Editing a Minibinder Against a Polymer-Forming Cytoskeletal Protein

The target was a polymer-forming cytoskeletal protein from Gemmatimonadota, or possibly one domain of it. Its binding site consisted mostly of strands and adjoining loops, with hydrophobic side chains lying among polar and charged ones.

Target sequence: MAIFSNTPREPEANQMRRRTDHTSLSIIAKDLTVTGDLETEGVVKIEGKVKGVIRAKTQALIAPGALVQGDVHTAEAVVGGRVEGNIHATDRVEVQATAEVQGDVFTRRVVVLEGGSVNGSIKMESARDPKAVPKPEPKPVPELGPKG

Starting binder, a helical protein of 90 residues: SEAPYAEMERLVERFLREIRAARSDEEKRAAADRFKDEMYRRFAGEPDLTELRFNVMTEVSRLLEAGDPAEREERAEEILREAREARRRR

The predicted pose of the binder on its target:
């Protein structure tokens, strides 16, 4: 029952823990249908159906067989199901082979796997300059080898 | 093939070594950013790994929020355990 510590002054460590808890995970189960908006500071996995806007600060996974009718706002989106709406993912979007997106995708990076579909525009904001990254891989083609 | 699960486990192990060696929050975040980029580049074409990647990335976020070394180590062990269990089931 020694509950209180009289040391509330932990400068840096306390700044890291001010939010207290860890990234939350919310799951919309396969047999659940939500009408309304979802908002979380953490991550969300949609296995069921959502009619409304999804705002997941960190990650959104739309599982195969899931349906989202509304926009998705997140940092990273992995889409294996169907989204009827726009996807705004500040970092990246992955459209898997089972996925179907009816709407626009706004992100910095995107991959659309064979079989996946996006019926809309993909707009990649702030695409980095293709800097001439020095590839320290010195392996040109060695077809000229002395033997050939 | 099962090679992607083995590769992910190796990437997790490398990430955890970088986290353990990091001396600042900035170094930890840089390690996590590199890990996220590798996970994306190597495994976006592996749909069977989607759940594992999602769970691992969730735990990485929790690891970065951990304030003390013991909690970070517990989170690190959980991440590695999840990768190993996923590999074994394949």
């Amino acid at each position: 029952m020694a509950i209180f510590s009289n040391t509330p002054r932990e400068p840096e460590a306390n700044q890291m823990r001010r939010r207290t808890d860890h990234t939350s995970l919310s799951i919309i189960a396969k047999d659940l249908t939500v009408t309304g908006d979802l908002e979380t500071e953490g991550v969300v996995k949609i296995e069921g159906k959502v009619k409304g806007v999804i705002r997941a600060k960190t990650q959104a996974l739309i599982a195969p067989g899931a349906l989202v009718q509304g926009d998705v706002h997140t940092a990273e989106a992995v889409v294996g199901g169907r989204v009827e709406g726009n996807i705004h993912a500040t970092d990246r979007v992955e459209v898997q082979a089972t996925a179907e997106v009816q709407g626009d995708v706004f992100t910095r990076r995107v991959v659309v796997l064979e079989g996946g579909s996006v019926n809309g525009s993909i707009k990649m904001e702030s695409a980095r300059d293709p800097k001439a990254v020095p590839k320290p891989e010195p392996k040109p083609v060695p077809e000229l080898g002395p033997k050939g | 093939s099962e090679a992607p699960y083995a590769e992910m486990e190796r990437l997790v192990e490398r990430f955890l070594r970088e986290i353990r060696a990091a001396r600042s929050d900035e170094e930890k975040r840089a390690a996590a950013d590199r890990f996220k980029d590798e996970m994306y580049r190597r495994f976006a074409g592996e749909p069977d790994l989607t759940e594992l990647r999602f769970n691992v990335m969730t735990e990485v976020s929790r690891l970065l929020e951990a304030g003390d070394p013991a909690e970070r180590e517990e989170r690190a062990e959980e991440i590695l355990r999840e990768a190993r269990e996923a590999r074994r089931r394949r």

All structures and binding outcomes here were predicted by a model, and none was measured experimentally. Each trial edited the binder and was compared with the parent sequence, meaning the best design up to that point.

1. F43L+D68E made the binder less likely to bind, by the model. Position 43, in helix 2, had no stable target contact as either residue. In a binder loop, Asp68 had formed a salt bridge with target Arg17, which the longer glutamate lost. The binder also shifted on the target, and neither edit could be blamed separately.

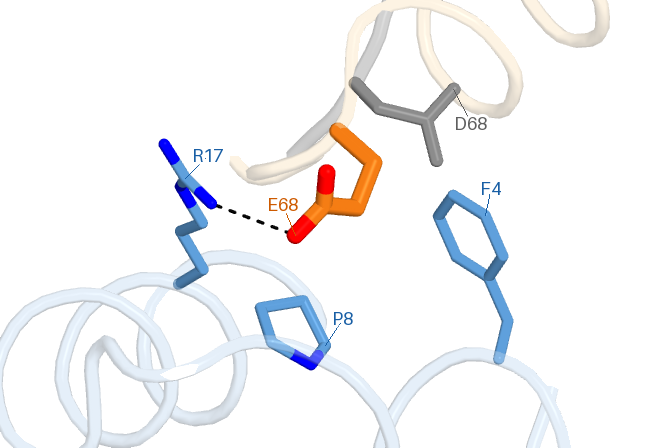
D68E near target Phe4, Pro8 and Arg17, with the old side chain gray, the new one orange and target residues blue. Dashes in these pictures mark polar contacts in a single prediction; the text goes by what most predictions agree on, which may be fewer bonds.

2. R41E+S61D raised the predicted likelihood of binding and became the parent sequence. In helix 2, Arg41 had made no lasting contact, whereas glutamate grazed target Arg109. In helix 3, Asp61 kept serine's contact with target Thr23 and added a hydrogen bond to target Thr58. Either edit may have helped, despite the loss of a salt bridge between binder Lys36 and target Glu76.

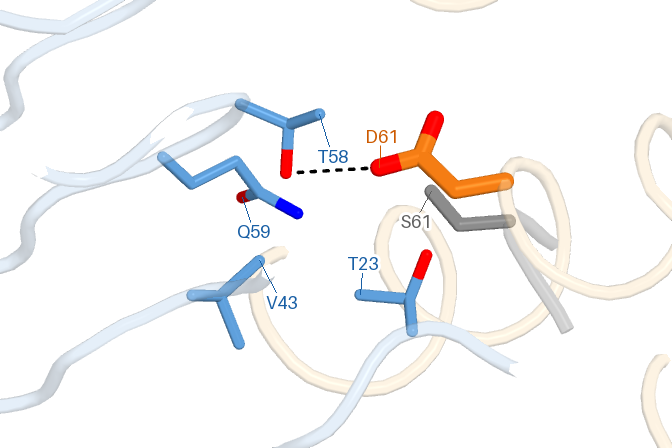
S61D with target Thr23, Val43, Thr58 and Gln59.

3. With T50Q, the model judged binding far less likely. Both threonine and glutamine at this helix 3 position rested against target Leu61 and hydrogen-bonded to target Gln96. The contacts did not explain the drop, although a longer, more flexible side chain may have fitted poorly.

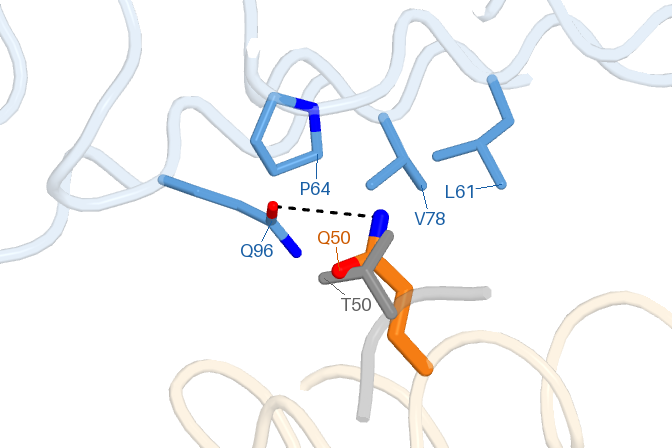
T50Q with target Leu61, Pro64, Val78 and Gln96.

4. E41D was more likely to bind, by the model, and was carried forward. Where glutamate had only brushed target Arg109, aspartate formed a salt bridge. Since the charge was unchanged, the shorter side chain probably placed its carboxylate better.

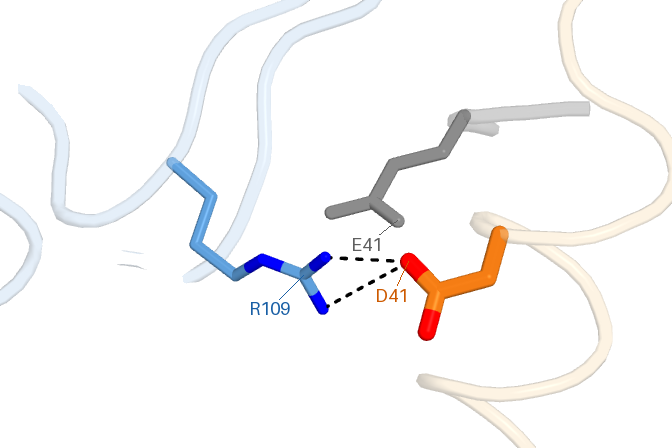
E41D beside target Arg109.

5. E71D left the predicted likelihood of binding about the same, and the parent sequence stayed. Glu71, in helix 4, had lain near the like charge of target Asp21, while aspartate made no persistent contact. Any repulsion relieved was apparently unimportant.

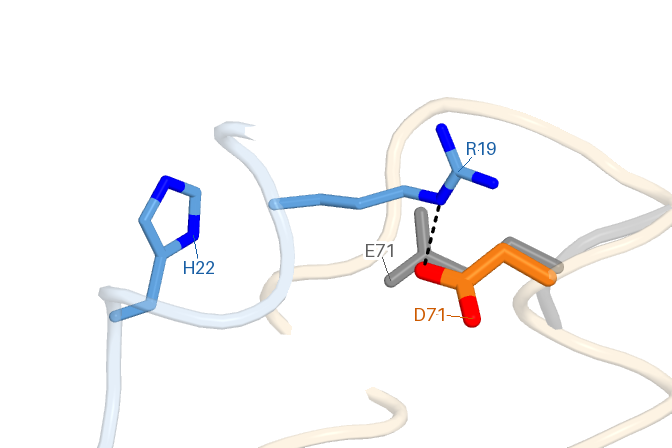
E71D near target Arg19 and His22.

6. F54Q+E71N was far less likely to bind, by the model, which could not place it reliably on the target. Phe54, in helix 3, had nestled among target Leu25, Val43, Val44, Lys45, Gln59 and Leu61. Polar glutamine would cover this largely hydrophobic patch poorly. Because position 71 had just tolerated an edit, losing the ring was the likelier cause.

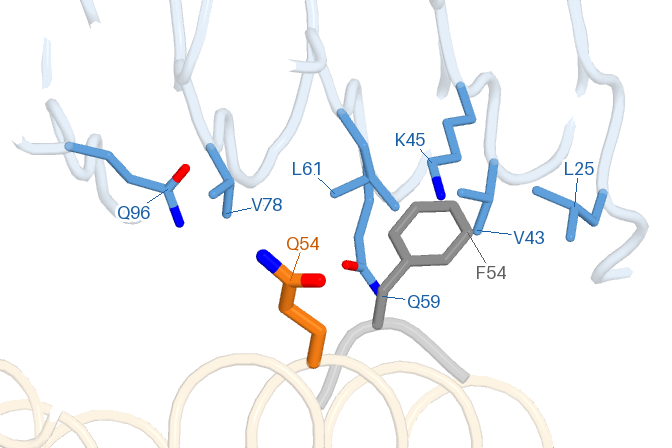
F54Q with target Leu25, Val43, Lys45, Gln59, Leu61, Val78 and Gln96.

7. For D41H+F54Y, predicted binding became far less likely, with no dependable bound arrangement. Histidine removed the negative charge that had paired with target Arg109, and tyrosine added a hydroxyl to the ring that had occupied the hydrophobic patch. Either could have been responsible.

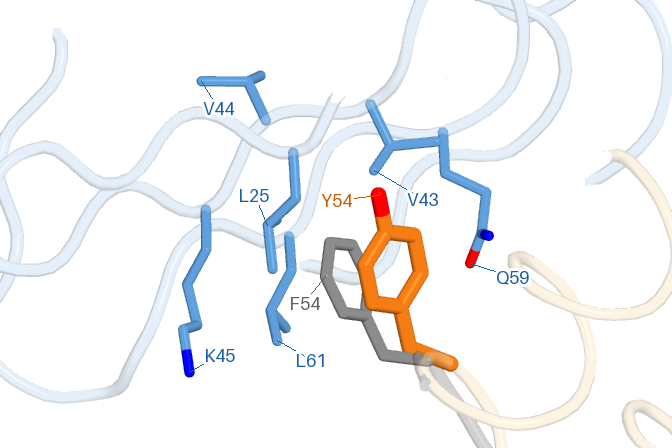
F54Y laid onto the earlier design's pose, with target Leu25, Val43, Val44, Lys45, Gln59 and Leu61.

8. E65L made binding far less likely in the model, and the binder's position became uncertain. Glu65, in helix 3, had lain against target His22 and Thr23, hydrogen-bonding to both the side chain and backbone of Thr23. Leucine's side chain could form neither bond, suggesting that this loop needed a polar partner.

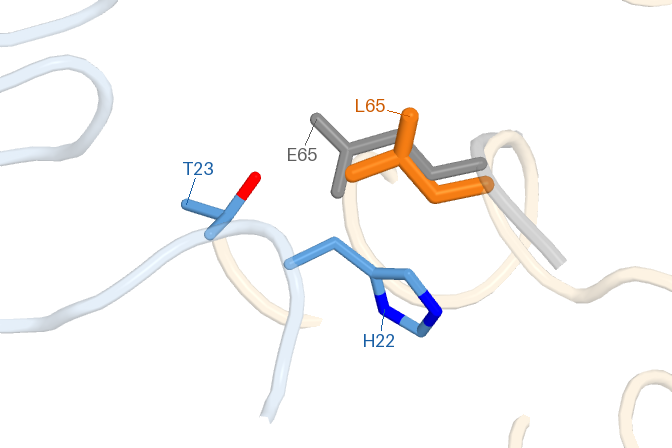
E65L laid onto the earlier design's pose, with target His22 and Thr23.

9. The model rated Y40R+F54Y far less likely to bind. Tyr40, in helix 2, had covered target Arg92, Val93, Glu94, Arg109 and Val111, with hydrogen bonds to the backbone of the valines. Arginine gave up most of this and bridged to target Glu76, but sat near the positive Arg92. The binder shifted, and its Tyr54 left target Leu25 and Val43 to hydrogen-bond with Glu76 and Arg92. These new polar contacts apparently could not replace the lost aromatic packing.

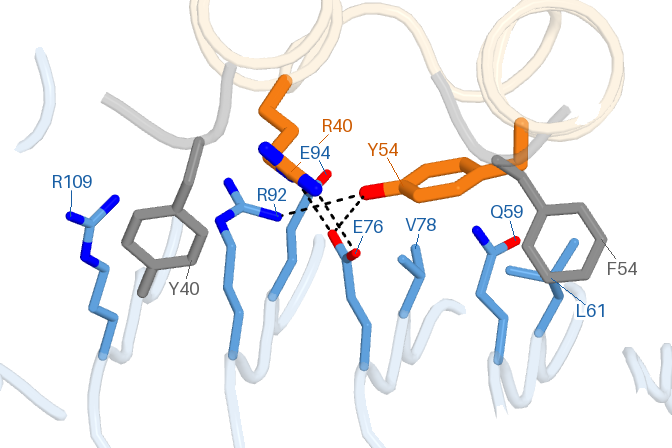
Y40R+F54Y with target Gln59, Leu61, Glu76, Val78, Arg92, Glu94 and Arg109.

10. Y40F+M57K was more likely to bind, by the model, and became the parent sequence. Phe40 lost tyrosine's hydrogen bonds but kept its packing and also reached target Val110. In helix 3, Lys57 preserved methionine's contact with target Gln59 and added a salt bridge to target Glu76, an acid left unpaired by the binder since trial 2. Binder Phe54 also gained a backbone hydrogen bond to Gln59.

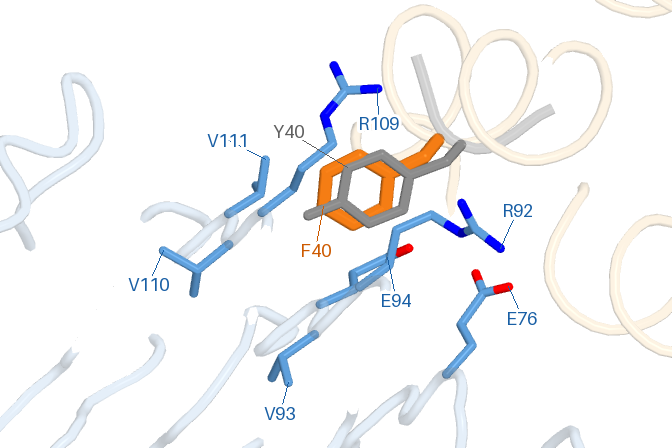
Y40F with target Glu76, Arg92, Val93, Glu94, Arg109, Val110 and Val111.

11. F40Y was about as likely to bind as the parent sequence, by the model, and was not kept. Tyrosine packed less broadly but hydrogen-bonded to the backbone of target Val93, Val110 and Val111, while binder Asp37 lost its salt bridge to target Arg108. Since either ring served, Lys57 was probably the main source of the previous gain.

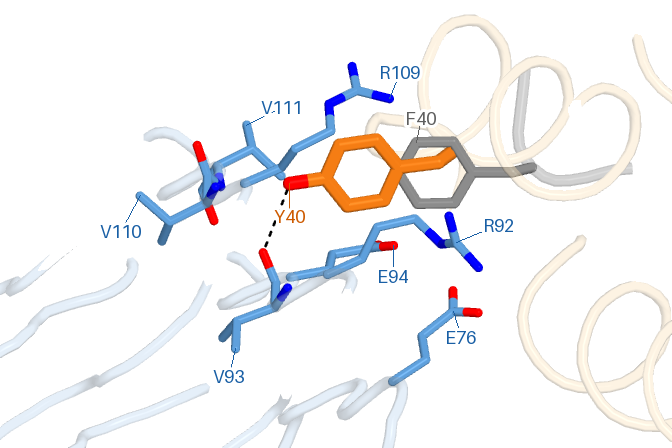
F40Y with target Glu76, Arg92, Val93, Glu94, Arg109, Val110 and Val111.

12. D33K made no appreciable difference to predicted binding and was set aside. Asp33, in helix 2, had paired with target Arg92 while lying near target Asp91. Lysine paired with Asp91 instead and approached the like charges of target Arg92 and Arg108, and binder Asp37 lost its bridge to Arg108. On this mixed surface, either charge seemed to bring both attraction and repulsion.

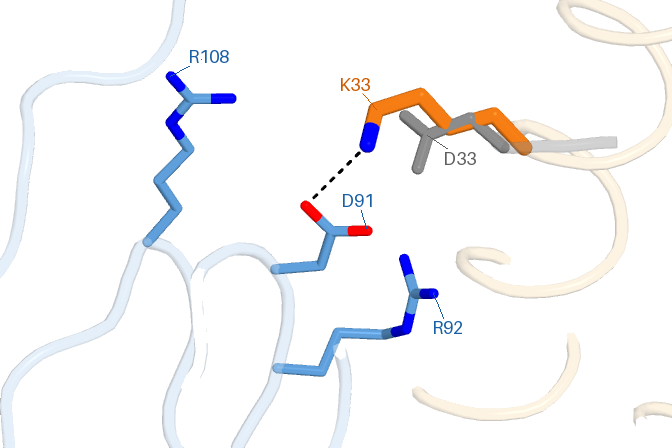
D33K with target Asp91, Arg92 and Arg108.

13. After K36I+T50I, binding was far less likely, by the model. Position 36, in helix 2, made only glancing contacts before and after. Ile50 touched target Leu61 and Gln96 but lacked threonine's hydrogen bond, and binder Asp37 and Phe40 lost some contacts. Together with trial 3, this hinted that position 50 needed to be both small and polar, although K36I may have contributed.

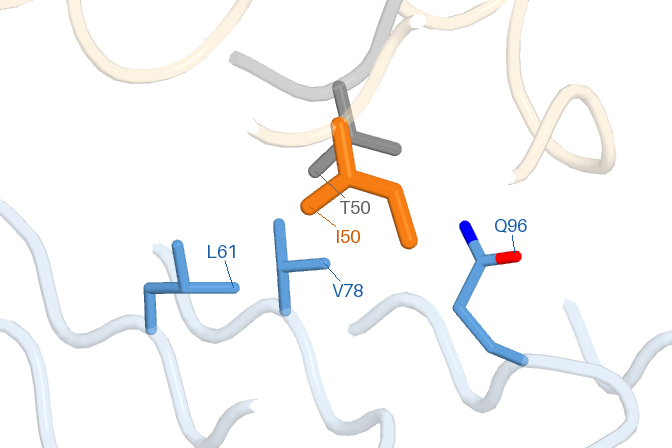
T50I with target Leu61, Val78 and Gln96.

14. D41R+R53Y sharply lowered the predicted likelihood of binding, and the model found no convincing placement. Asp41 had paired with target Arg109, and Arg53, in helix 3, with target Glu94. The edits removed both charge matches, and arginine at 41 could repel Arg109, but their separate costs were unknown.

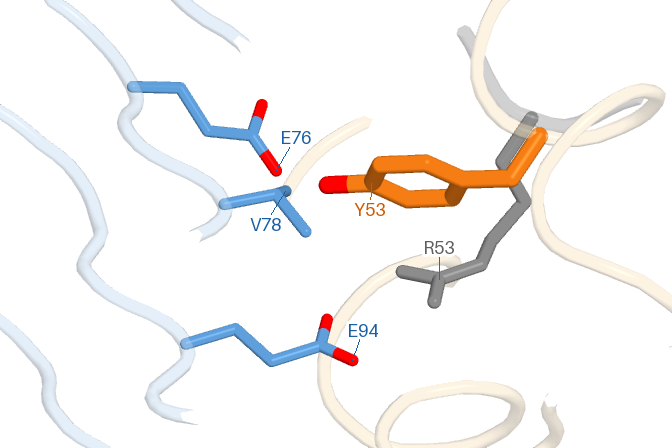
R53Y laid onto the earlier design's pose, with target Glu76, Val78 and Glu94.

15. The model found F54Y+E74R far less likely to bind. Position 74, in helix 4, had no regular target contact as either residue. Tyr54 still touched target Leu25, Val43 and Leu61 but lost Val44, Lys45 and Gln59, and binder Asp61 lost its hydrogen bond to target Thr58. Every tyrosine variant at 54 had fared badly, suggesting that the patch disfavored the hydroxyl, though each carried a second edit.

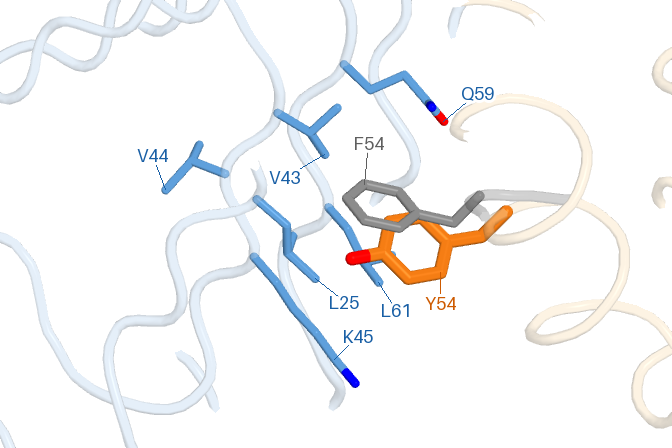
F54Y with target Leu25, Val43, Val44, Lys45, Gln59 and Leu61.

16. E2R+D61A was less likely to bind, by the model. Position 2, in helix 1, stayed out of stable contact with the target. Ala61 still touched target Thr23 but lost aspartate's packing and hydrogen bond with target Thr58. That loss was the more plausible cause, though it was not isolated.

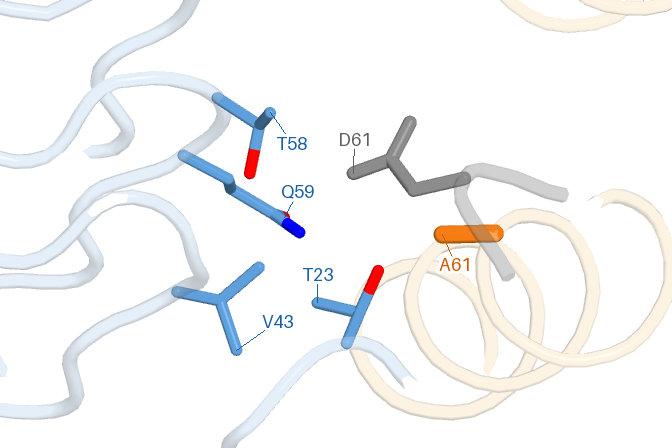
D61A with target Thr23, Val43, Thr58 and Gln59.

17. With F54W, the predicted likelihood of binding fell. Tryptophan reached the same target residues as phenylalanine but lost the backbone hydrogen bond to Gln59. Binder Thr50 also lost contact with target Leu61, and binder Thr58 with target Val43. The larger ring may have held its helix neighbors away from the surface.

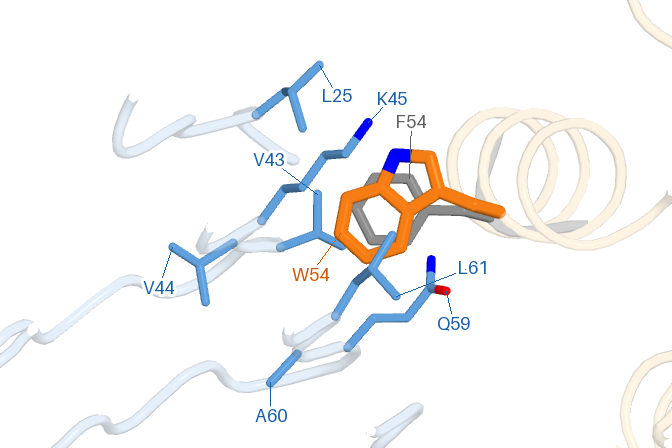
F54W with target Leu25, Val43, Val44, Lys45, Gln59, Ala60 and Leu61.

18. F40Y+E71D left binding about equally likely in the model, so the parent sequence remained. Tyr40 again traded some packing for hydrogen bonds to the target backbone, and Asp71 gave up glutamate's faint contacts with target Arg18 and His22. Edits that had been neutral separately were also neutral together.

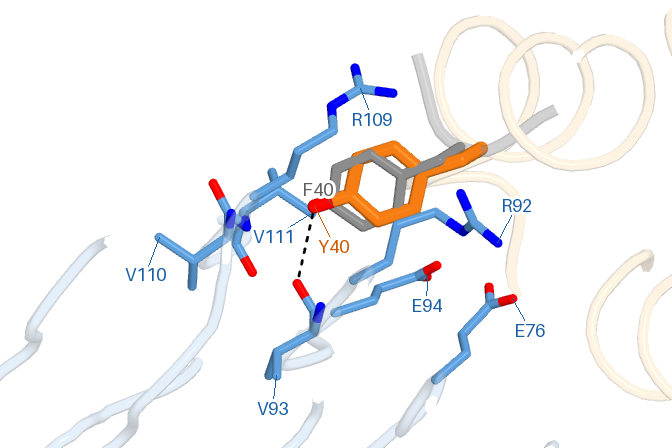
F40Y with target Glu76, Arg92, Val93, Glu94, Arg109, Val110 and Val111.

The best design came from trial 10 and differed from the start by Y40F+R41D+M57K+S61D. By the model, it was far more likely to bind than the starting binder, and its interface was predicted with confidence.

Final sequence: SEAPYAEMERLVERFLREIRAARSDEEKRAAADRFKDEMFDRFAGEPDLTELRFNVKTEVDRLLEAGDPAEREERAEEILREAREARRRR

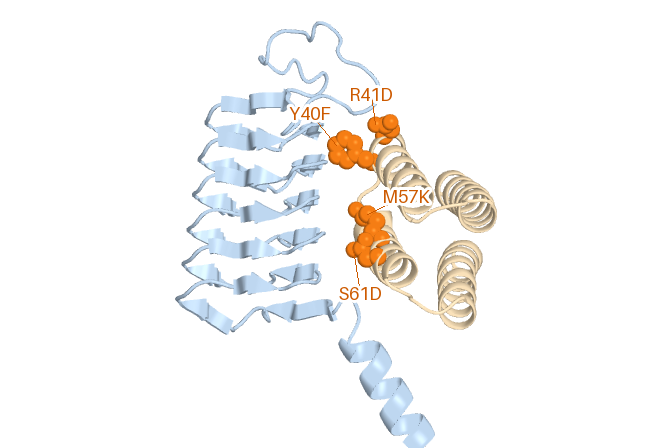
The final complex, with the target pale blue, the binder pale orange and side chains that differ from the start as orange spheres.

For this target, the predictions favored an interface built around aromatic residues on binder helices 2 and 3. Position 54 did best as phenylalanine, over target Leu25, Val43 and Leu61. Position 40 accepted phenylalanine or tyrosine against the target strands bearing Arg92 and Val111.

Around these rings, the predictions favored matched charges: binder Asp41 with target Arg109, Lys57 with target Glu76 and, less directly tested, Arg53 with target Glu94. Binder Asp37 and Glu51 also formed salt bridges but were never edited. Hydrogen bonds completed the interface, from binder Thr50 to target Gln96, Asp61 to target Thr58, and Glu65 to target Thr23. Positions 33 and 71 tolerated the single edits tried.

The predictions argued against polar or bulkier replacements for binder Phe54, larger side chains at 50, a hydrophobic residue at 65 and, from paired edits only, arginine at 40 or loss of the acids at 41 and 61.